Interviewer: The target is the Arabidopsis thaliana BTB/POZ domain-containing protein At1g01640.

Target sequence: MTEAEQKAAFLGGLVVSFKEQMHTDVLVKPGEEAPPIPTHKAVLAARSKVFRNMLDSDECKTSPEESITLPDLSHDELKSLLEFLYSGNLKAPYNQYRSLYLAADKYDISYLQDVCRNHFIASLSSRNVLDILELASIPCDTILKDAAINHIVKHMEEVVVPMKYETFVQRNPDLSVEITRAYLRETKAKAKDHGAPLNGNTRPRIW

Starting nanobody: QVQLVESGGALVQPGGSLRLSCAASGFTFSDYAMRWYRQAPGKEREWVAGISSSGSTISYEDSVKGRFTISRDDARNTVYLQMNSLKPEDTAVYYCAVKSYFGRYDYWGQGTQVTVSS

Designer: Every structure and binding outcome here is computed rather than measured.

Interviewer: Numbering sequentially along each chain, the first design makes p.Val98Ala and p.Tyr105Pro in the binder's CDR3 loop. What happens?

Designer: It is a far better predicted binder and becomes the running best. The starting nanobody has no reliable placement on the target, and neither new residue makes a lasting contact. The smaller alanine or the rigid proline may help by reshaping the loop, but their effects cannot be separated.

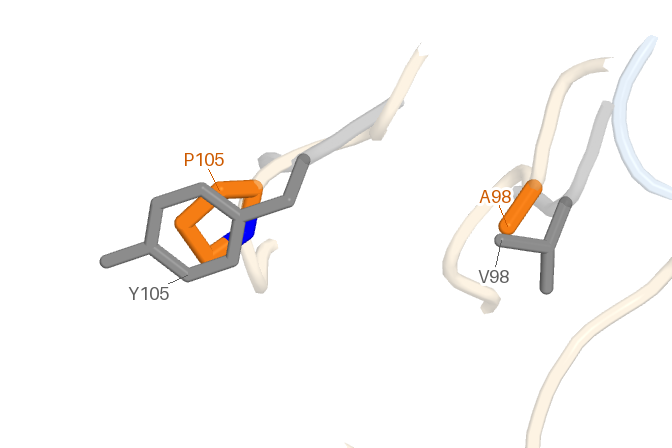
The binder's p.Val98Ala and p.Tyr105Pro, with old side chains gray and new ones orange; target residues, blue in close-ups, are too distant to appear. These views use one predicted model apiece and draw its polar contacts as dashes; the text counts only contacts that most of the models share.

Interviewer: What about p.Ser54Arg, in CDR2?

Designer: That ranks far worse and is dropped. The binder's Ser54 lightly touches the target's Val50, Asp105, Lys106 and Asp108, whereas with arginine the nanobody has no dependable pose. Two nearby aspartates might seem to invite a positive charge, but there is probably too little room for so long a side chain.

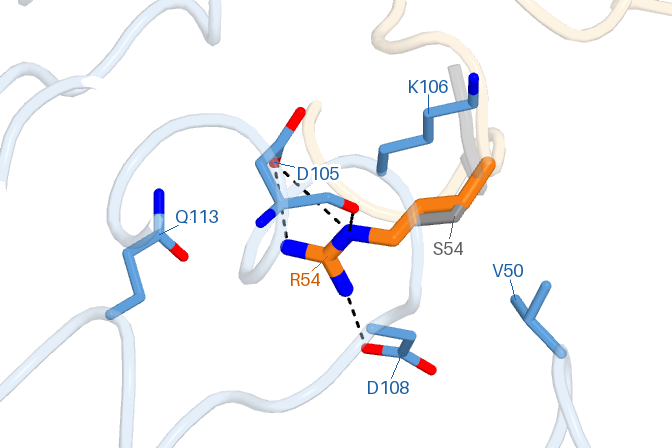
The p.Ser54Arg replacement beside target Val50, Asp105, Lys106, Asp108 and Gln113.

Interviewer: And p.Ala33Gly in CDR1, together with p.Pro105Tyr?

Designer: The ranking hardly moves, so the running best stays. Glycine gives up alanine's faint contact with target Ile138, while the binder's Lys99 comes to rest against that same residue, perhaps compensating. The restored tyrosine, like the proline, has no regular partner on the target.

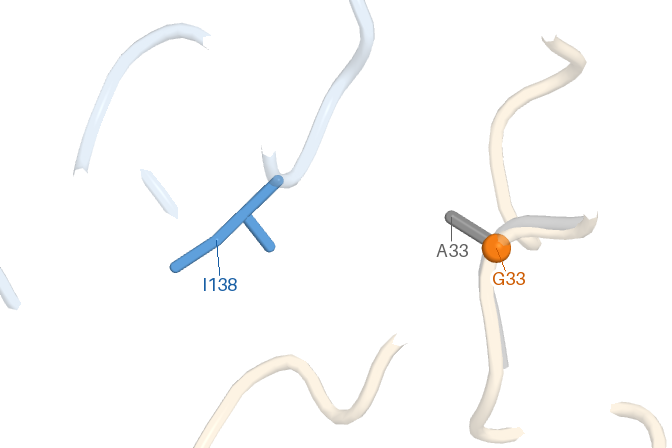
The p.Ala33Gly replacement near target Ile138.

Interviewer: How does p.Pro105Trp fare alone?

Designer: It ranks far better and is carried forward. Neither proline nor tryptophan steadily touches the target, but contacts appear elsewhere. The binder's Asp31 settles against target Lys106, its Ser53 hydrogen-bonds to that lysine's backbone, and its Trp47 meets target Cys140. I infer an indirect effect, with the large ring perhaps altering how CDR3 sits and how the whole binding face approaches.

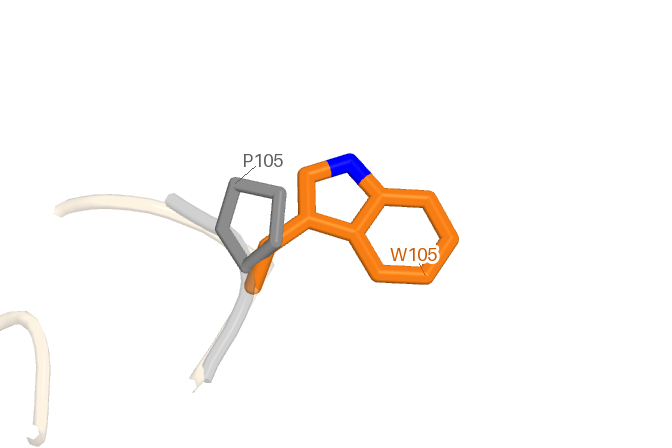
The p.Pro105Trp replacement, with no target residue near enough to draw.

Interviewer: What does p.Gly103Ser do in CDR3?

Designer: Predicted binding is about the same, and glycine stays. Neither residue engages the target consistently. The binder loses the packing of Asp31 against target Lys106 and of Ser54 against target Asp108, apparently at little cost.

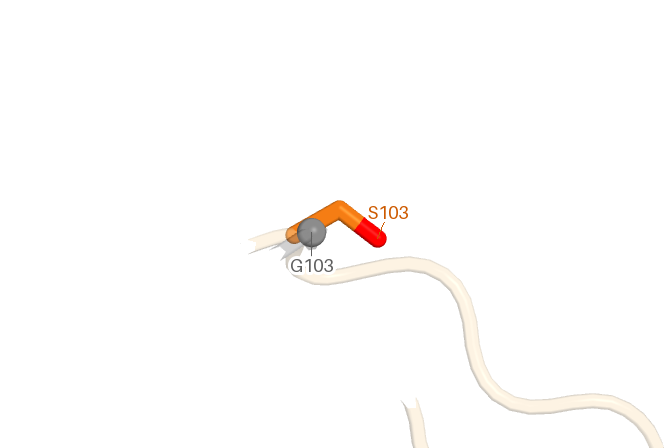
The p.Gly103Ser replacement, with no target residue in range.

Interviewer: Suppose p.Ala33Val, p.Arg104His and p.Trp105Phe come together.

Designer: That design ranks level with the running best and is not kept. Valine grazes target Ile138 as alanine does, and binder positions 104 and 105 make no stable contact before or after. The binder's Ser54 stops resting on target Asp108. In this combination, a smaller aromatic ring at 105 is tolerated.

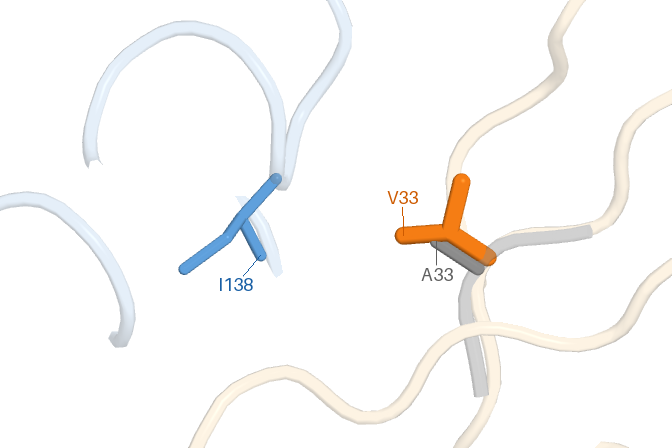
The p.Ala33Val replacement next to target Ile138.

Interviewer: What if p.Gly103Arg and p.Arg104Gly shift the arginine one place along CDR3?

Designer: There is no clear change in rank, so the running best holds. Neither position has a steady target partner in either arrangement. Binder Asp31 loses its packing on target Lys106, binder Ser53 its hydrogen bond there, and binder Ser54 its packing on target Asp108. That cautions against crediting the Lys106 contacts alone for the earlier gain with tryptophan.

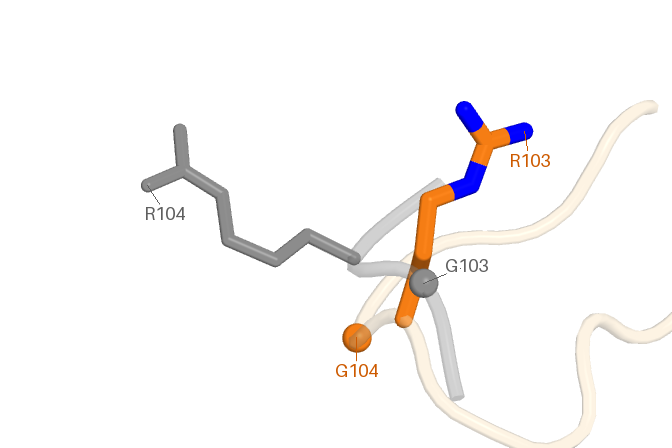
The p.Gly103Arg and p.Arg104Gly replacements, with no target residue close enough to show.

Interviewer: How about p.Ala33Ser, p.Arg104Lys and p.Trp105Phe?

Designer: They give a poorer predicted binder and are discarded. Serine turns alanine's light touch on target Ile138 into a hydrogen bond to its backbone, while the other two positions still lack steady contacts. However, binder Arg35 no longer lies against target Cys140, and binder Ser53 loses its bond to target Lys106. The new bond may not repay those losses, though no single replacement can be blamed.

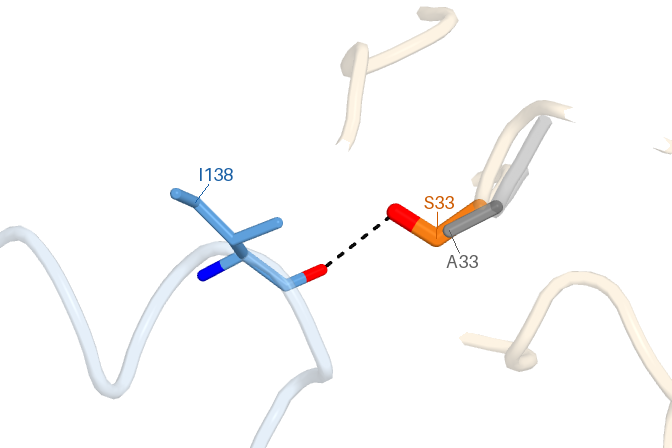
The p.Ala33Ser replacement beside target Ile138.

Interviewer: And p.Ala33Ser and p.Trp105Phe with p.Ser100Thr, in CDR3?

Designer: This ranks far worse, leaving the running best in place. The binder's Ser33 again bonds to the backbone of target Ile138, Thr100 only brushes that residue as serine does, and Phe105 has no lasting contact. These contacts don't explain so large a drop. Both designs containing Ser33 fall behind, so a polar group may be unwelcome beside the isoleucine, and threonine's extra methyl might disturb the loop.

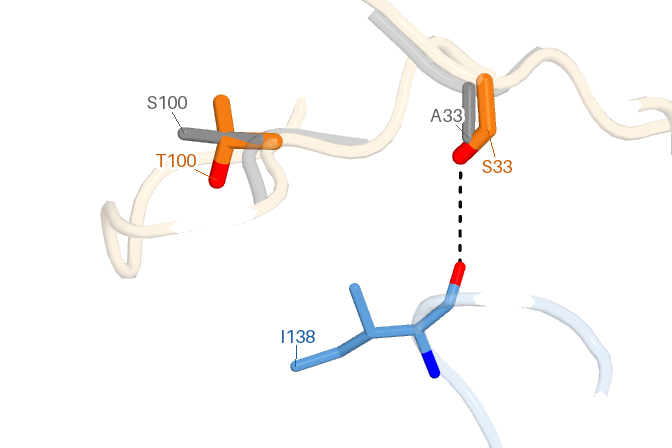
The p.Ala33Ser and p.Ser100Thr replacements with target Ile138.

Interviewer: What comes of combining p.Ser30Asp in CDR1 with p.Ala33Val, p.Gly103Arg and p.Arg104Gly?

Designer: The result is a slightly better predicted binder, and all four enter the running best. Where alanine grazes only target Ile138, valine now also reaches Pro139 and Cys140, though lightly. The other three positions have no steady contact before or after, and binder Ser54 loses its packing against target Asp108. A larger nonpolar side chain plausibly suits that hydrophobic patch, but valine also appears in an earlier neutral design and cannot take sole credit.

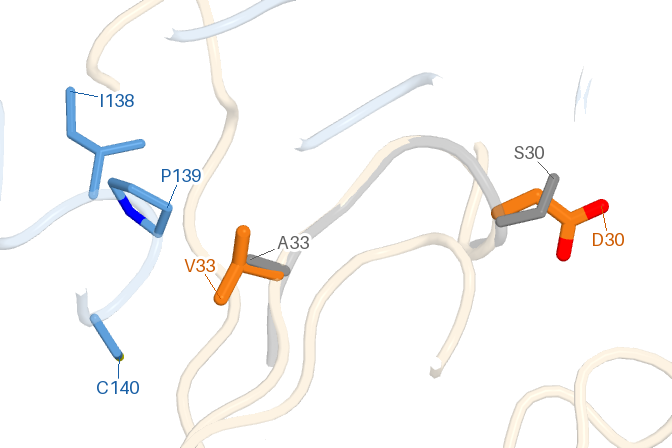
The p.Ala33Val and p.Ser30Asp replacements with target Ile138, Pro139 and Cys140.

Interviewer: What follows from p.Tyr101Trp, exchanging one aromatic for another in CDR3?

Designer: It ranks far worse, so tyrosine stays. The binder's Tyr101 lies against Leu102, Asp105 and Lys106 on a target helix and hydrogen-bonds to Asp105. With tryptophan, the nanobody's placement becomes uncertain. Tryptophan is bulkier and lacks the hydroxyl, so it probably spoils the fit, the bond or both.

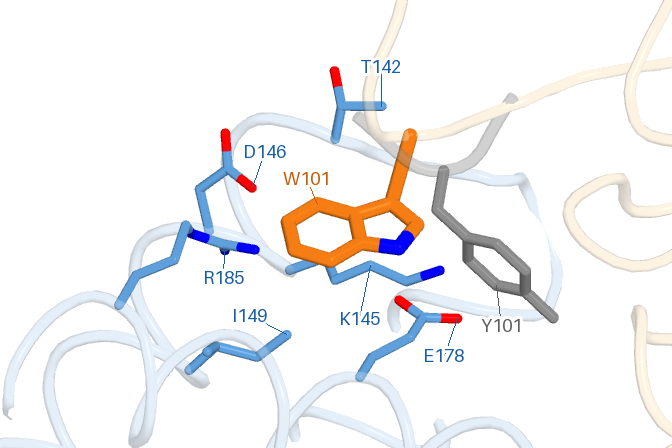
The p.Tyr101Trp replacement, with the old binder laid onto the new pose, near target Thr142, Lys145, Asp146, Ile149, Glu178 and Arg185.

Interviewer: Where do p.Asp30Ser and p.Trp105Tyr leave things?

Designer: About even in rank, and neither is adopted. Old and new residues alike lack consistent target contacts. The binder seems not to need a negative charge at 30, at least with tyrosine at 105.

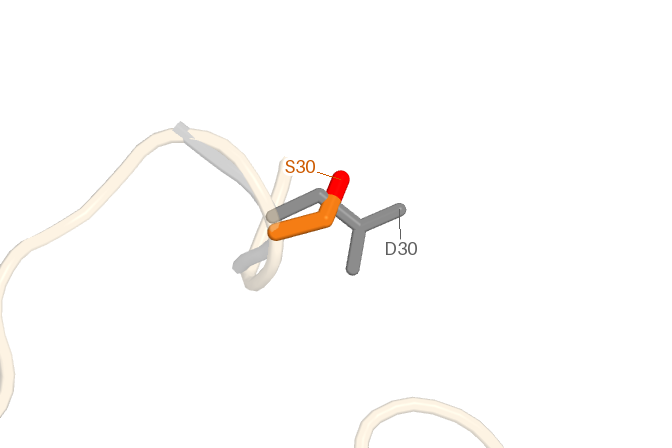
The p.Asp30Ser replacement, with no target residue nearby to draw.

Interviewer: And p.Asp30Ser with p.Lys99Met and p.Trp105Phe?

Designer: That design is a poorer predicted binder and is set aside. In CDR3, Lys99 leans on target Ile138, a contact methionine fails to maintain despite being hydrophobic. Positions 30 and 105 remain without steady partners. Binder Arg35 gains packing against target Ile138, and binder Trp47 against target Thr142, but evidently not enough. Losing the lysine is the likeliest cause, though it is not isolated.

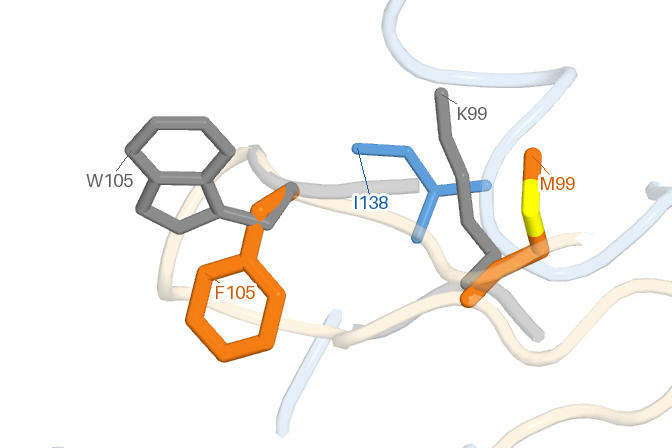
The p.Lys99Met and p.Trp105Phe replacements with target Ile138.

Interviewer: What if p.Asp30Ser and p.Trp105Phe come with p.Arg103Ser instead?

Designer: It ranks about the same, and the running best stands. None of these positions holds a target contact before or after. Since the two shared replacements are tolerated here, suspicion grows that methionine causes the previous decline.

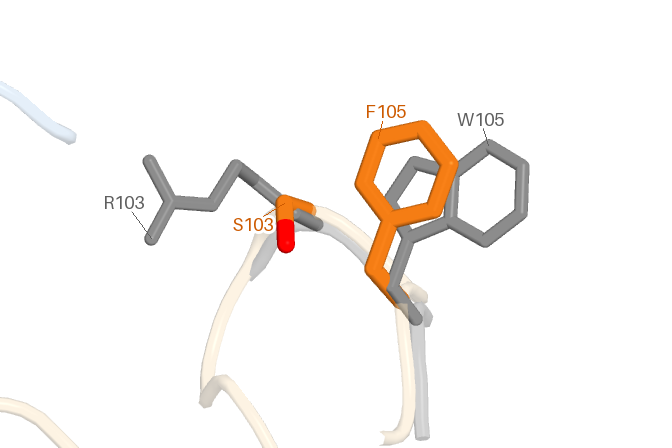
The p.Arg103Ser and p.Trp105Phe replacements, with no target residue within drawing range.

Interviewer: Which design is best overall?

Designer: The one carrying p.Ser30Asp, p.Ala33Val, p.Val98Ala, p.Gly103Arg, p.Arg104Gly and p.Tyr105Trp relative to the start. It is a far better predicted binder than the starting nanobody, with a confidently modelled interface.

Its sequence: QVQLVESGGALVQPGGSLRLSCAASGFTFDDYVMRWYRQAPGKEREWVAGISSSGSTISYEDSVKGRFTISRDDARNTVYLQMNSLKPEDTAVYYCAAKSYFRGWDYWGQGTQVTVSS

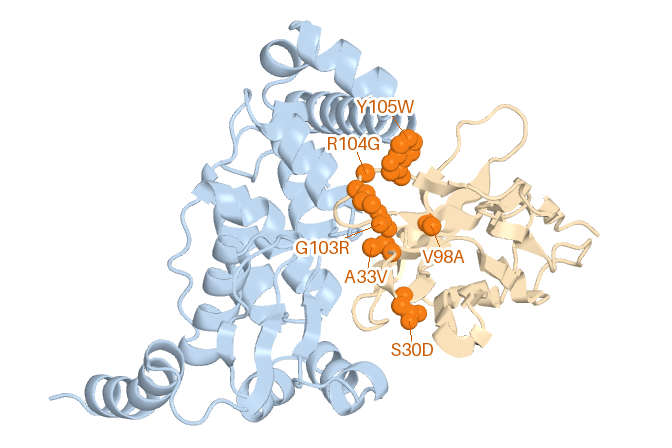
The whole final complex, with the target pale blue, the binder pale orange and side chains that differ from the start as orange spheres.

Interviewer: So what does this target want from a binder?

Designer: The predictions favor aromatic CDR3 residues against the target helix around Leu102. The binder's Tyr101 supplies a ring and a hydrogen bond to target Asp105, while its Phe102 covers target Asp72, Ser99, Leu102 and Ala103. Polar binder residues meet the nearby charges: Asp31 forms a salt bridge with target Lys106, Ser56 bonds to target Lys49 and Asp108, and Thr57 to target Asp105.

At a second patch, the binder's Lys99 rests on target Ile138, and its Arg35 bonds to the backbone of target Ser137 and Ile138. Binder Arg35, Trp47 and Ser59 all meet target Cys140, while framework Glu44 lies against target Val177. Of all these binder residues, only Tyr101 and Lys99 are ever replaced, so the others' roles rest on the modelled structure alone.

The predictions also favor a small residue at binder position 54, alanine or valine at 33, and tryptophan over proline at 105, where other aromatics pass in some combinations. Positions 30, 103 and 104 look permissive. They disfavor arginine at 54 and tryptophan at 101 and, less certainly, methionine at 99, serine at 33 and threonine at 100.